The target is the tRNA threonylcarbamoyladenosine biosynthesis protein TsaE from a Marinimicrobia bacterium.

Target sequence: MSQVSRIAGQQLPARRNLNGRDAGPGAYINPLSLSKVEQITTSPEETRNLARDFASDLNSGDVLALSGDLGSGKTTFVQGLAVGLDITVNVVSPTFKLVNEFDGRLPLYHLDFYRIESASEVVALGIEHYLFGDGVTVIEWADRYPEVIPDDAIQIHFDVVSETERQITVEKPDLK

Starting minibinder: MSEMEQLRGPPPRPVKVVYRERADRARRLHSETFPYDEEGAEAFNALVEELRANRHKYRLSILPLN

The two are predicted to dock like this:
């Protein structure tokens, strides 16, 4: 059973089809939330490749809210996004600095809520500057402060399935 | 989850609602601050309900203060 794709066996084909071909609110709709895609990766390299391909569907202003346990692949996914955005510097989680900014095909704003101890610290970062800015904002541990995340953010959840396997679930809200 | 389950309660602290109309060419960012009291909760809920009913038109974020 190919639950990795709701469409024929393309790597993340539903995601590319939804973003690349349907670029707007006229996109595919069904009762099961057609924007939900699950995929299993079997190595960090596969996770980076998945994210690199996903980056081709990103637009200025997009917000990606990442959730999942420590070691579930969130930072690895961001590394792949960076490659897909033509960012040439090393990407590491900004756990202590809270925010890193990169220049690429689109600006990438990489945030990490892991060490934030209150929602007011999120406000002190000037988070609205990133959320309403001109780049792609990627937030690790976003589920720690869900109230600050716009409701049109792309939700990406990471589950550890085994030592080498991760399930990556992408939910893109339908604004219509 | 039903909209009825999402309607009630004051914000747990003072909040700022930040929002922008997606089609606004000037890209004006709007914000409203709501105190932590009953009147603030009513105004907060009214604004957020309106923005969420029109989410195709608005992006919003709710920023707790303090």
């Amino acid at each position: 059973m190919s639950q990795v794709s709701r469409i024929a066996g393309q790597q993340l084909p539903a995601r590319r089809n939804l973003n690349g071909r349907d670029a707007g609110p006229g996109a595919y709709i069904n009762p099961l939330s057609l924007s939900k895609v699950e995929q299993i990766t079997t190595s960090p390299e596969e996770t980076r490749n998945l994210a690199r391909d996903f980056a081709s569907d990103l637009n200025s202003g997009d917000v990606l809210a990442l959730s999942g346990d420590l070691g579930s692949g969130k930072t690895t996914f961001v590394q792949g996004l960076a490659v897909g955005l033509d960012i040439t510097v090393n990407v590491v989680s900004p756990t202590f600095k809270l925010v890193n900014e990169f220049d690429g095909r689109l600006p990438l704003y990489h945030l990490d809520f892991y060490r934030i101890e209150s929602a007011s610290e999120v406000v002190a970062l000037g988070i609205e500057h990133y959320l309403f800015g001109d780049g792609v904002t990627v937030i690790e541990w976003a589920d720690r402060y869900p109230e600050v995340i716009p409701d049109d953010a792309i939700q990406i959840h990471f589950d550890v399935v085994s030592e080498t396997e991760r399930q990556i679930t992408v939910e893109k809200p339908d604004l219509k | 989850m039903s909209e009825m389950e999402q309607l009630r309660g004051p914000p747990p602290r003072p909040v700022k609602v930040v929002y922008r109309e997606r089609a606004d060419r000037a890209r004006r960012l709007h914000s409203e601050t709501f105190p932590y009291d009953e009147e603030g909760a009513e105004a907060f809920n009214a604004l957020v309900e309106e923005l969420r009913a029109n989410r195709h038109k608005y992006r919003l974020s709710i920023l707790p203060l303090n």

Every structure and binding outcome here is computed, and none has been measured.

## Variant 1

What happens when the binder's isoleucine 62 goes to glutamate and proline 64 to valine?

Prediction: The variant badly underperforms the starting design in silico, and the model cannot place it reliably. Originally, Ile62 makes a backbone-to-backbone hydrogen bond with the target's Glu147, and Pro64 rests against that residue and Ala119. A new negative charge near the target's glutamate could be unwelcome, as could losing proline's rigidity.

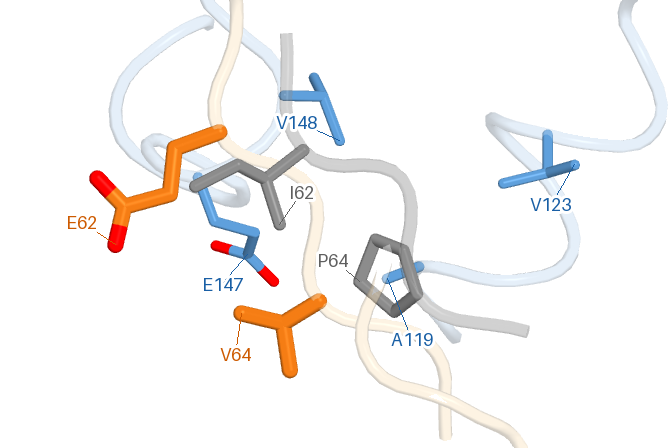
Isoleucine 62 to glutamate and proline 64 to valine, overlaid on the earlier pose, with old side chains gray, new ones orange and target Ala119, Val123, Glu147 and Val148 blue. The close-ups each come from a single predicted structure, whose polar contacts are dashed; the text counts only contacts that most of the models share.

## Variant 2

What about arginine 22 to glutamate with arginine 55 to glutamine?

Prediction: Binding is less likely, by the model, and the pose is uncertain. The binder's Arg22 and Arg55 form salt bridges with the target's Asp152 and Asp151, respectively. Reversing one charge and removing the other probably suits this acidic loop poorly.

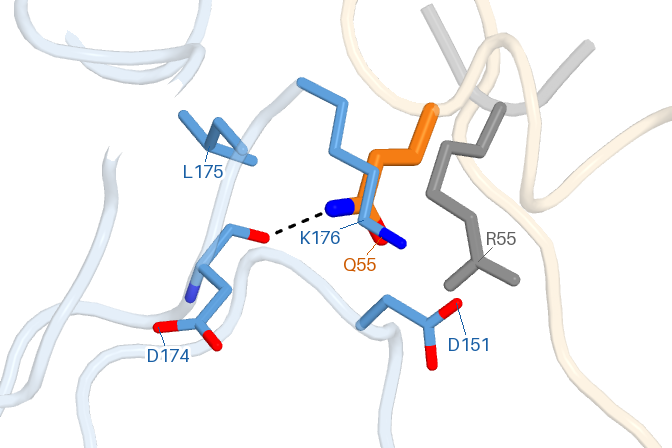
Arginine 55 to glutamine, with target Asp151, Asp174, Leu175 and Lys176.

## Variant 3

How does the binder fare with methionine 4 to phenylalanine and arginine 27 to alanine?

Prediction: It outperforms the starting design in silico and becomes the current lead. Arg27 only grazes the target's Phe132 and Gly133, and neither new loop residue holds a steady contact. The pose shifts, but the contacts do not explain the gain.

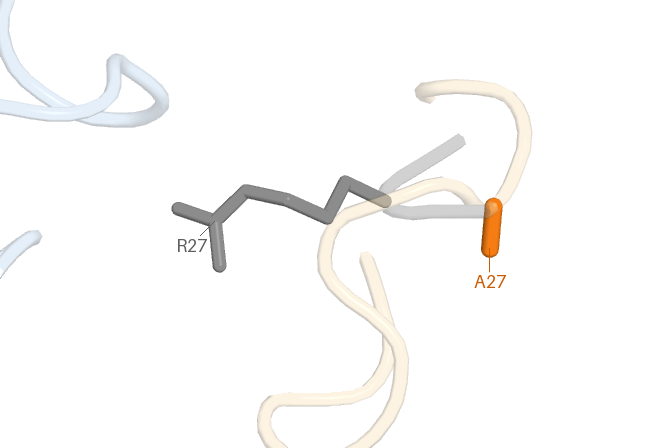
Arginine 27 to alanine, with the old binder overlaid on the new pose and no target residue near enough to draw.

## Variant 4

What comes of phenylalanine 4 to tyrosine, arginine 25 to glutamate and leucine 29 to methionine?

Prediction: This combination underperforms the current lead in silico. Tyr4 reaches the target's Glu147, and Met29 touches the target's Glu128 as well as Phe132, which leucine already covers. However, position 25 loses its hydrogen bond to the target's Ser60, the pose moves, and the binder's Ile62 loses its backbone bond. The lost hydrogen bonds may outweigh the added packing.

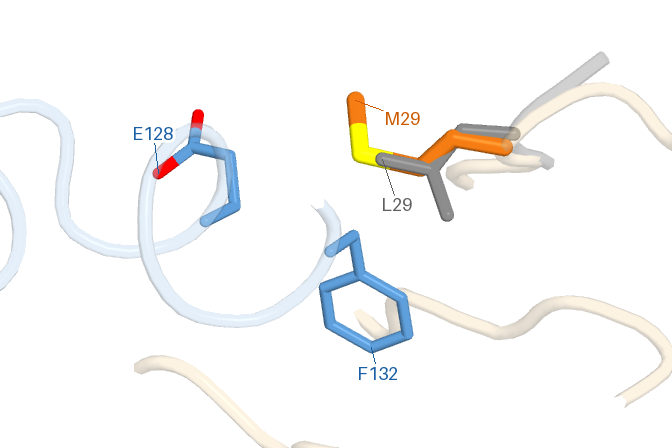
Leucine 29 to methionine, with target Glu128 and Phe132 and the old binder overlaid on the new pose.

## Variant 5

What do glutamate 3 to lysine and proline 14 to alanine do?

Prediction: The model rates this variant more likely to bind, making it the current lead. Neither position touches the target steadily, before or after. The pose shifts and the binder's Arg55 settles against the target's Leu175, so any benefit is probably indirect.

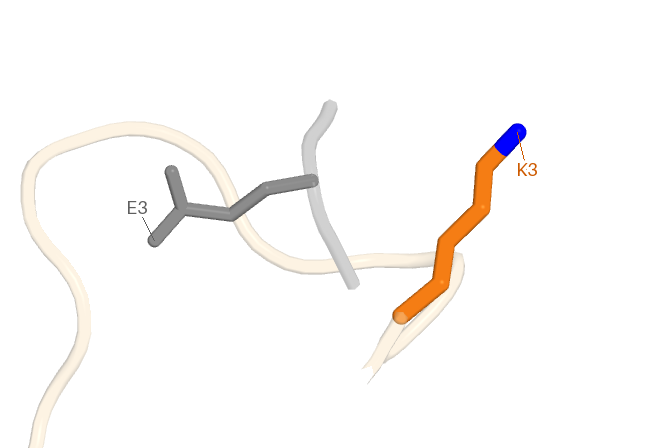
Glutamate 3 to lysine, with the old binder overlaid on the new pose and no target residue within drawing range.

## Variant 6

How about arginine 25 to isoleucine, leucine 60 to phenylalanine and leucine 63 to isoleucine?

Prediction: The variant is less likely to bind, by the model. Ile25 cannot supply arginine's side-chain hydrogen bond to the target's Ser60, and Phe60 puts a nonpolar ring against the target's Asp151. In the shifted pose, strand position 63 trades the target's Val123 and Val148 for Ile127. Any of these could contribute.

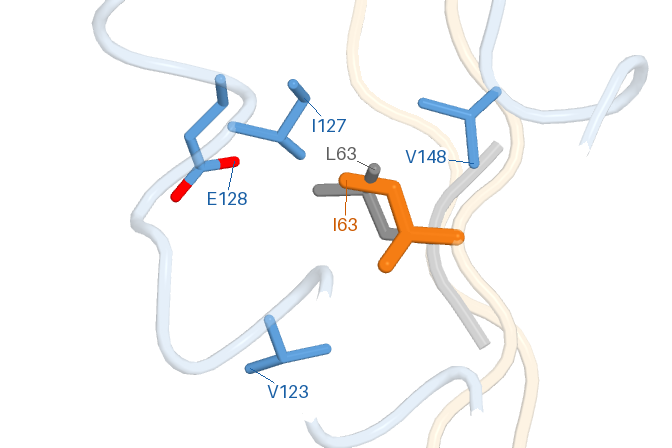
Leucine 63 to isoleucine, with target Val123, Ile127, Glu128 and Val148.

## Variant 7

What follows from arginine 20 to tyrosine and arginine 59 to tryptophan?

Prediction: In silico it underperforms by a wide margin, with no dependable pose. In the current lead, both arginines lie against the target's Phe132, and Arg20 hydrogen bonds to its backbone. Arg59 also bonds to the target's backbone at Gly61 and Leu131, leans on Pro150 and pairs with Asp152. Aromatic rings probably cannot reproduce this mix of reach, charge and hydrogen bonding.

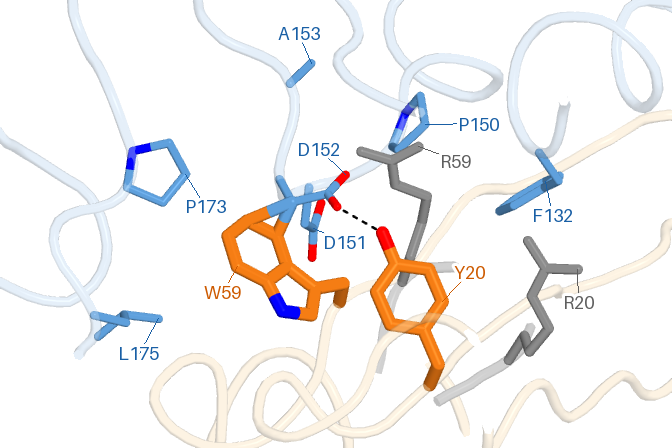
Arginine 20 to tyrosine and arginine 59 to tryptophan, with target residues including Phe132, Pro150 and Asp152.

## Variant 8

What is the effect of arginine 25 to glutamine and isoleucine 62 to valine?

Prediction: The variant is about level with the current lead in silico, so the lead stays. Gln25 still hydrogen bonds to the target's Ser60, through that residue's backbone. Val62 gives up isoleucine's packing on the target's Glu147 but keeps the backbone bond, which may matter more.

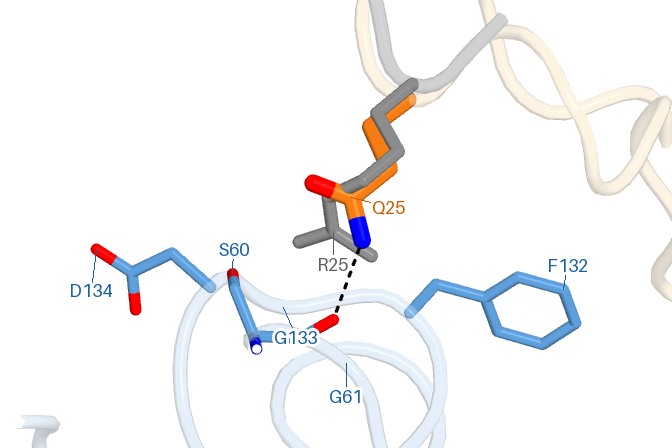
Arginine 25 to glutamine, with target Ser60, Gly61 and Phe132 among the residues drawn.

## Variant 9

Where do arginine 22 to lysine, glutamate 49 to arginine and leucine 60 to lysine leave the binder?

Prediction: It is far more likely to bind, by the model, and takes over as the current lead. Lys60 turns a marginal strand contact into a salt bridge with the target's Asp151. Lys22 keeps the bridge to the target's Asp152, though not arginine's packing. Helix position 49 makes no steady contact either way, while the binder's Arg8 now meets the target's Glu147. A better charge match is plausible, but no replacement is tested alone.

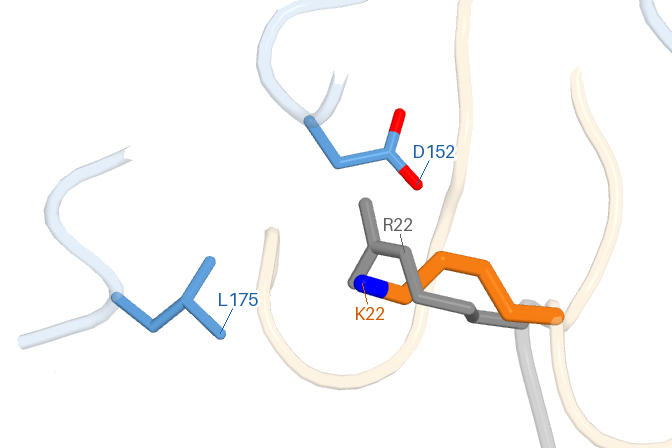
Arginine 22 to lysine, with target Asp152 and Leu175.

## Variant 10

What if leucine 7 goes to valine and arginine 59 to glycine?

Prediction: The variant falls far below the current lead in silico. Leu7 only brushes the target's Glu147, so valine has little to lose. Glycine, lacking a side chain, forfeits Arg59's hydrogen bonds, packing and salt bridge to the target's Asp152, which is the likelier cause.

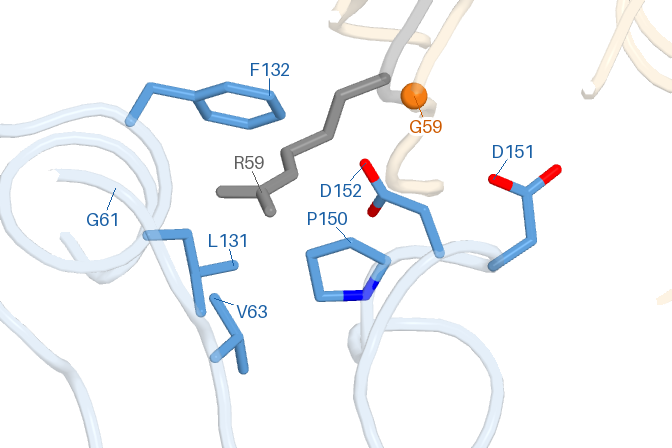
Arginine 59 to glycine, with target residues including Gly61, Leu131, Phe132, Pro150 and Asp152.

## Variant 11

How do glutamine 6 to arginine, arginine 8 to histidine and lysine 60 to valine play out?

Prediction: Together they make binding less likely, by the model. Position 6 remains peripheral, and His8 only skims the target's Glu147, where arginine packs. Uncharged Val60 loses the salt bridge to the target's Asp151, a plausible source of the decline.

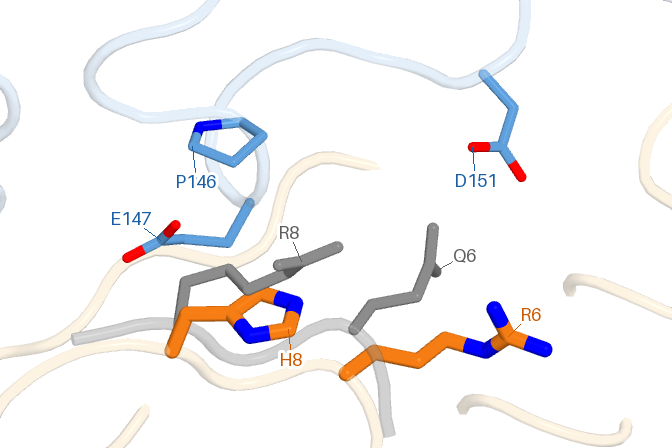
Glutamine 6 to arginine and arginine 8 to histidine, with target Pro146, Glu147 and Asp151.

## Variant 12

What results from lysine 22 to phenylalanine and asparagine 66 to serine?

Prediction: This pair underperforms heavily in silico. Phe22 lies against the target's Asp152 and Leu175 but cannot form lysine's salt bridge, and the binder's Arg8, Leu29 and Ile62 lose packing elsewhere. Ser66 turns a faint contact with the target's Ser120 into a hydrogen bond, apparently too little to compensate.

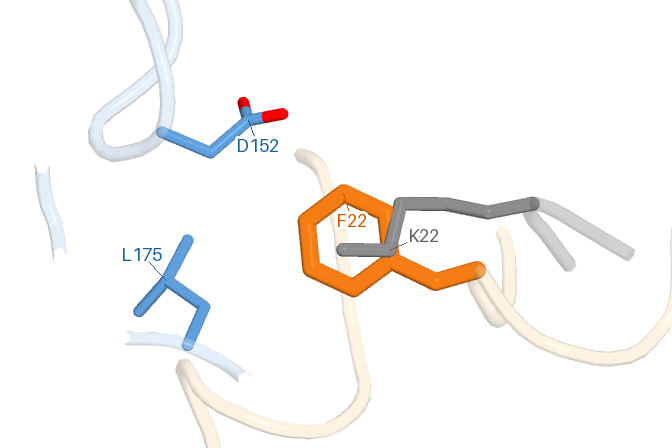
Lysine 22 to phenylalanine, with target Asp152 and Leu175.

## Variant 13

And arginine 8 to glutamate with arginine 25 to tyrosine?

Prediction: The model finds binding about as likely as before, and the current lead stays. Glu8 still packs against the target's Glu147 and adds Pro146, while Tyr25 hydrogen bonds to the backbone of the target's Ser60. Neither loop position seems to need a positive charge.

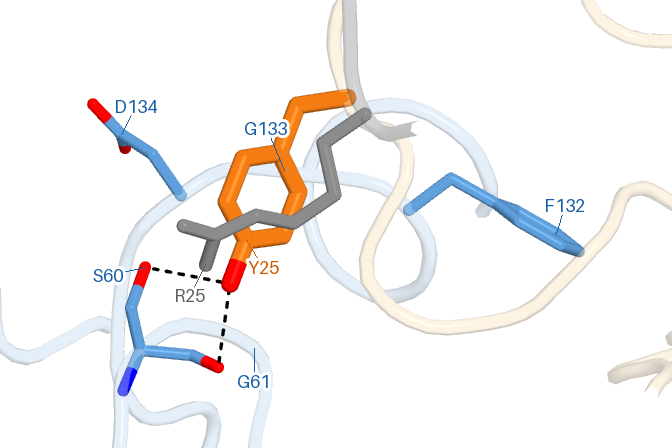
Arginine 25 to tyrosine, with target residues including Ser60, Gly133 and Asp134.

## Variant 14

What do glutamine 6 to leucine and asparagine 66 to glutamate bring?

Prediction: In silico the variant roughly ties the current lead, which is kept. Position 6 hardly touches the target in either form. Glu66 packs and hydrogen bonds with the target's Ser120, which asparagine only grazes, but this contact at the binder's tip seems to add little.

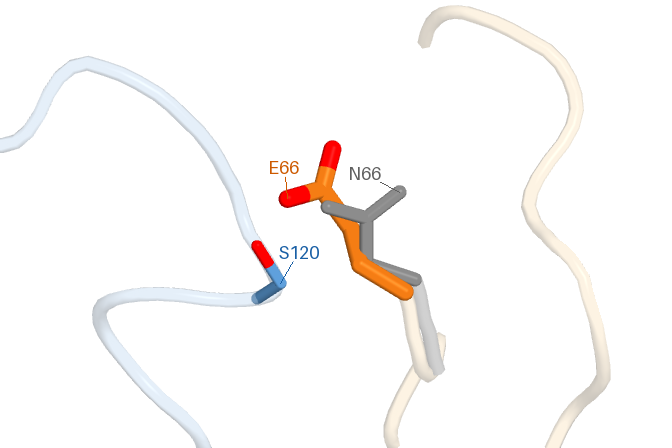
Asparagine 66 to glutamate, with target Ser120.

## Variant 15

How does arginine 59 to tryptophan fare alongside proline 64 to glutamine?

Prediction: Binding is much less likely, by the model, and no trustworthy pose emerges. The replacements remove both Arg59's network around the target's Asp152 and the proline ring that rests on the target's Ala119 and Glu147. Every variant altering either position does much worse, though always with a second replacement present.

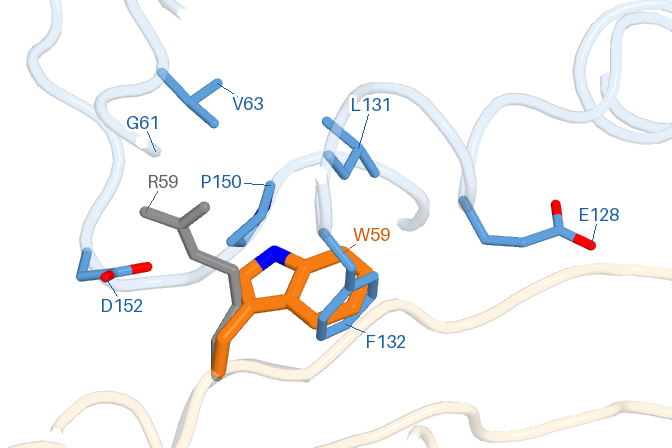
Arginine 59 to tryptophan, overlaid on the earlier pose, with target residues including Leu131, Phe132 and Asp152.

## Variant 16

What happens with arginine 13 to serine and leucine 63 to arginine?

Prediction: The variant sharply underperforms in silico. Position 13 has no steady contact in either form. Arg63 gains a salt bridge with the target's Glu128 and still touches Val123, but loses leucine's contact with Val148. This largely nonpolar spot probably suits leucine better than a long, charged side chain.

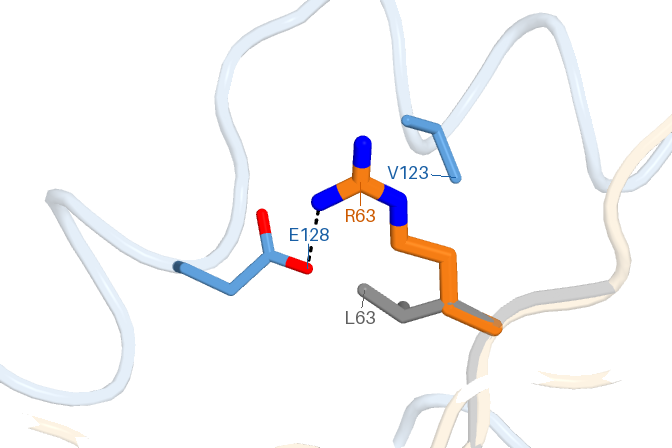
Leucine 63 to arginine, with target Val123 and Glu128 and the old binder overlaid on the new pose.

## Variant 17

What about valine 18 to isoleucine and lysine 60 to alanine?

Prediction: By the model, this variant is less likely to bind than the current lead. The larger Ile18 keeps valine's contact with the target's Phe132 and adds Glu128. Ala60 drops the salt bridge to the target's Asp151, just as valine does there, strengthening the case for lysine.

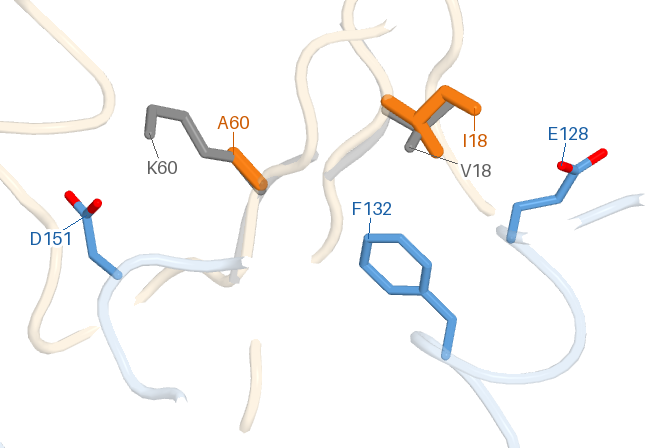
Valine 18 to isoleucine and lysine 60 to alanine, with target Glu128, Phe132 and Asp151.

## Variant 18

What comes of glutamine 6 to lysine and arginine 20 to glutamine?

Prediction: It underperforms greatly in silico. Position 6 stays at the fringe. The shorter Gln20 still packs against the target's Phe132 but loses the hydrogen bond to its backbone, and the binder's Lys22 loses its bridge to the target's Asp152. Arg20 may help hold the neighboring contacts in place.

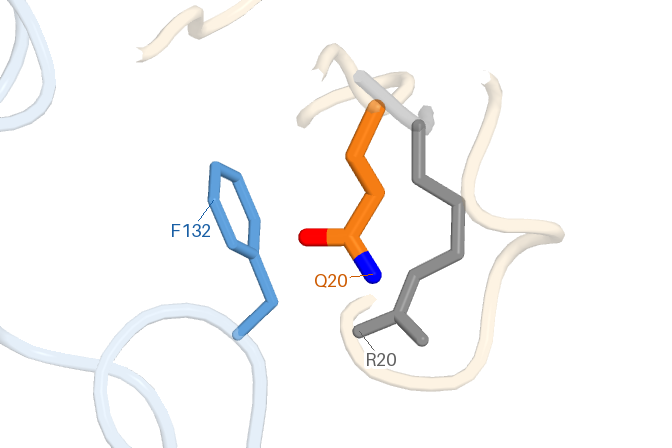
Arginine 20 to glutamine, with target Phe132.

## What the predictions favor

The best design is variant 9, which is predicted to be far more likely to bind than the starting design and has a confidently modelled interface. It carries glutamate 3 to lysine, methionine 4 to phenylalanine, proline 14 to alanine, arginine 22 to lysine, arginine 27 to alanine, glutamate 49 to arginine and leucine 60 to lysine.

Final sequence: MSKFEQLRGPPPRAVKVVYREKADRAARLHSETFPYDEEGAEAFNALVRELRANRHKYRKSILPLN

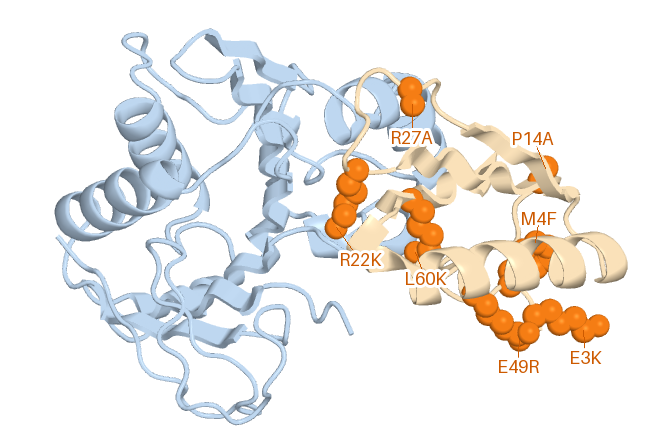
The final complex, with the target pale blue, the binder pale orange and side chains that differ from the start as orange spheres.

Because replacements always come in groups, each position's role is an inference. The predictions favor positive side chains facing the target's aspartates: the binder's Lys22 and Arg59 pair with Asp152, Arg52 and Lys60 with Asp151, and Arg55 with Asp174. They favor arginine in particular at binder positions 20 and 59, where it both packs against the target's Phe132 and hydrogen bonds to the target's backbone. The binder's Val18 and Leu29 add nonpolar cover on that same ring.

Further along the binder's strand, Ser61 and Ile62 hydrogen bond to the target's backbone at Val148 and Glu147. The model favors leucine at 63, against the target's Val123 and Val148, and proline at 64, against the target's Ala119 and Glu147. Binder positions 6, 8 and 66 look more forgiving, as does 25 when it keeps a hydrogen bond to the target's Ser60.

The changes to avoid, by these predictions, are removing the positive charge at binder position 22 or 60, replacing Arg20 or Arg59, and putting a charged side chain at 63, even one that gains a salt bridge.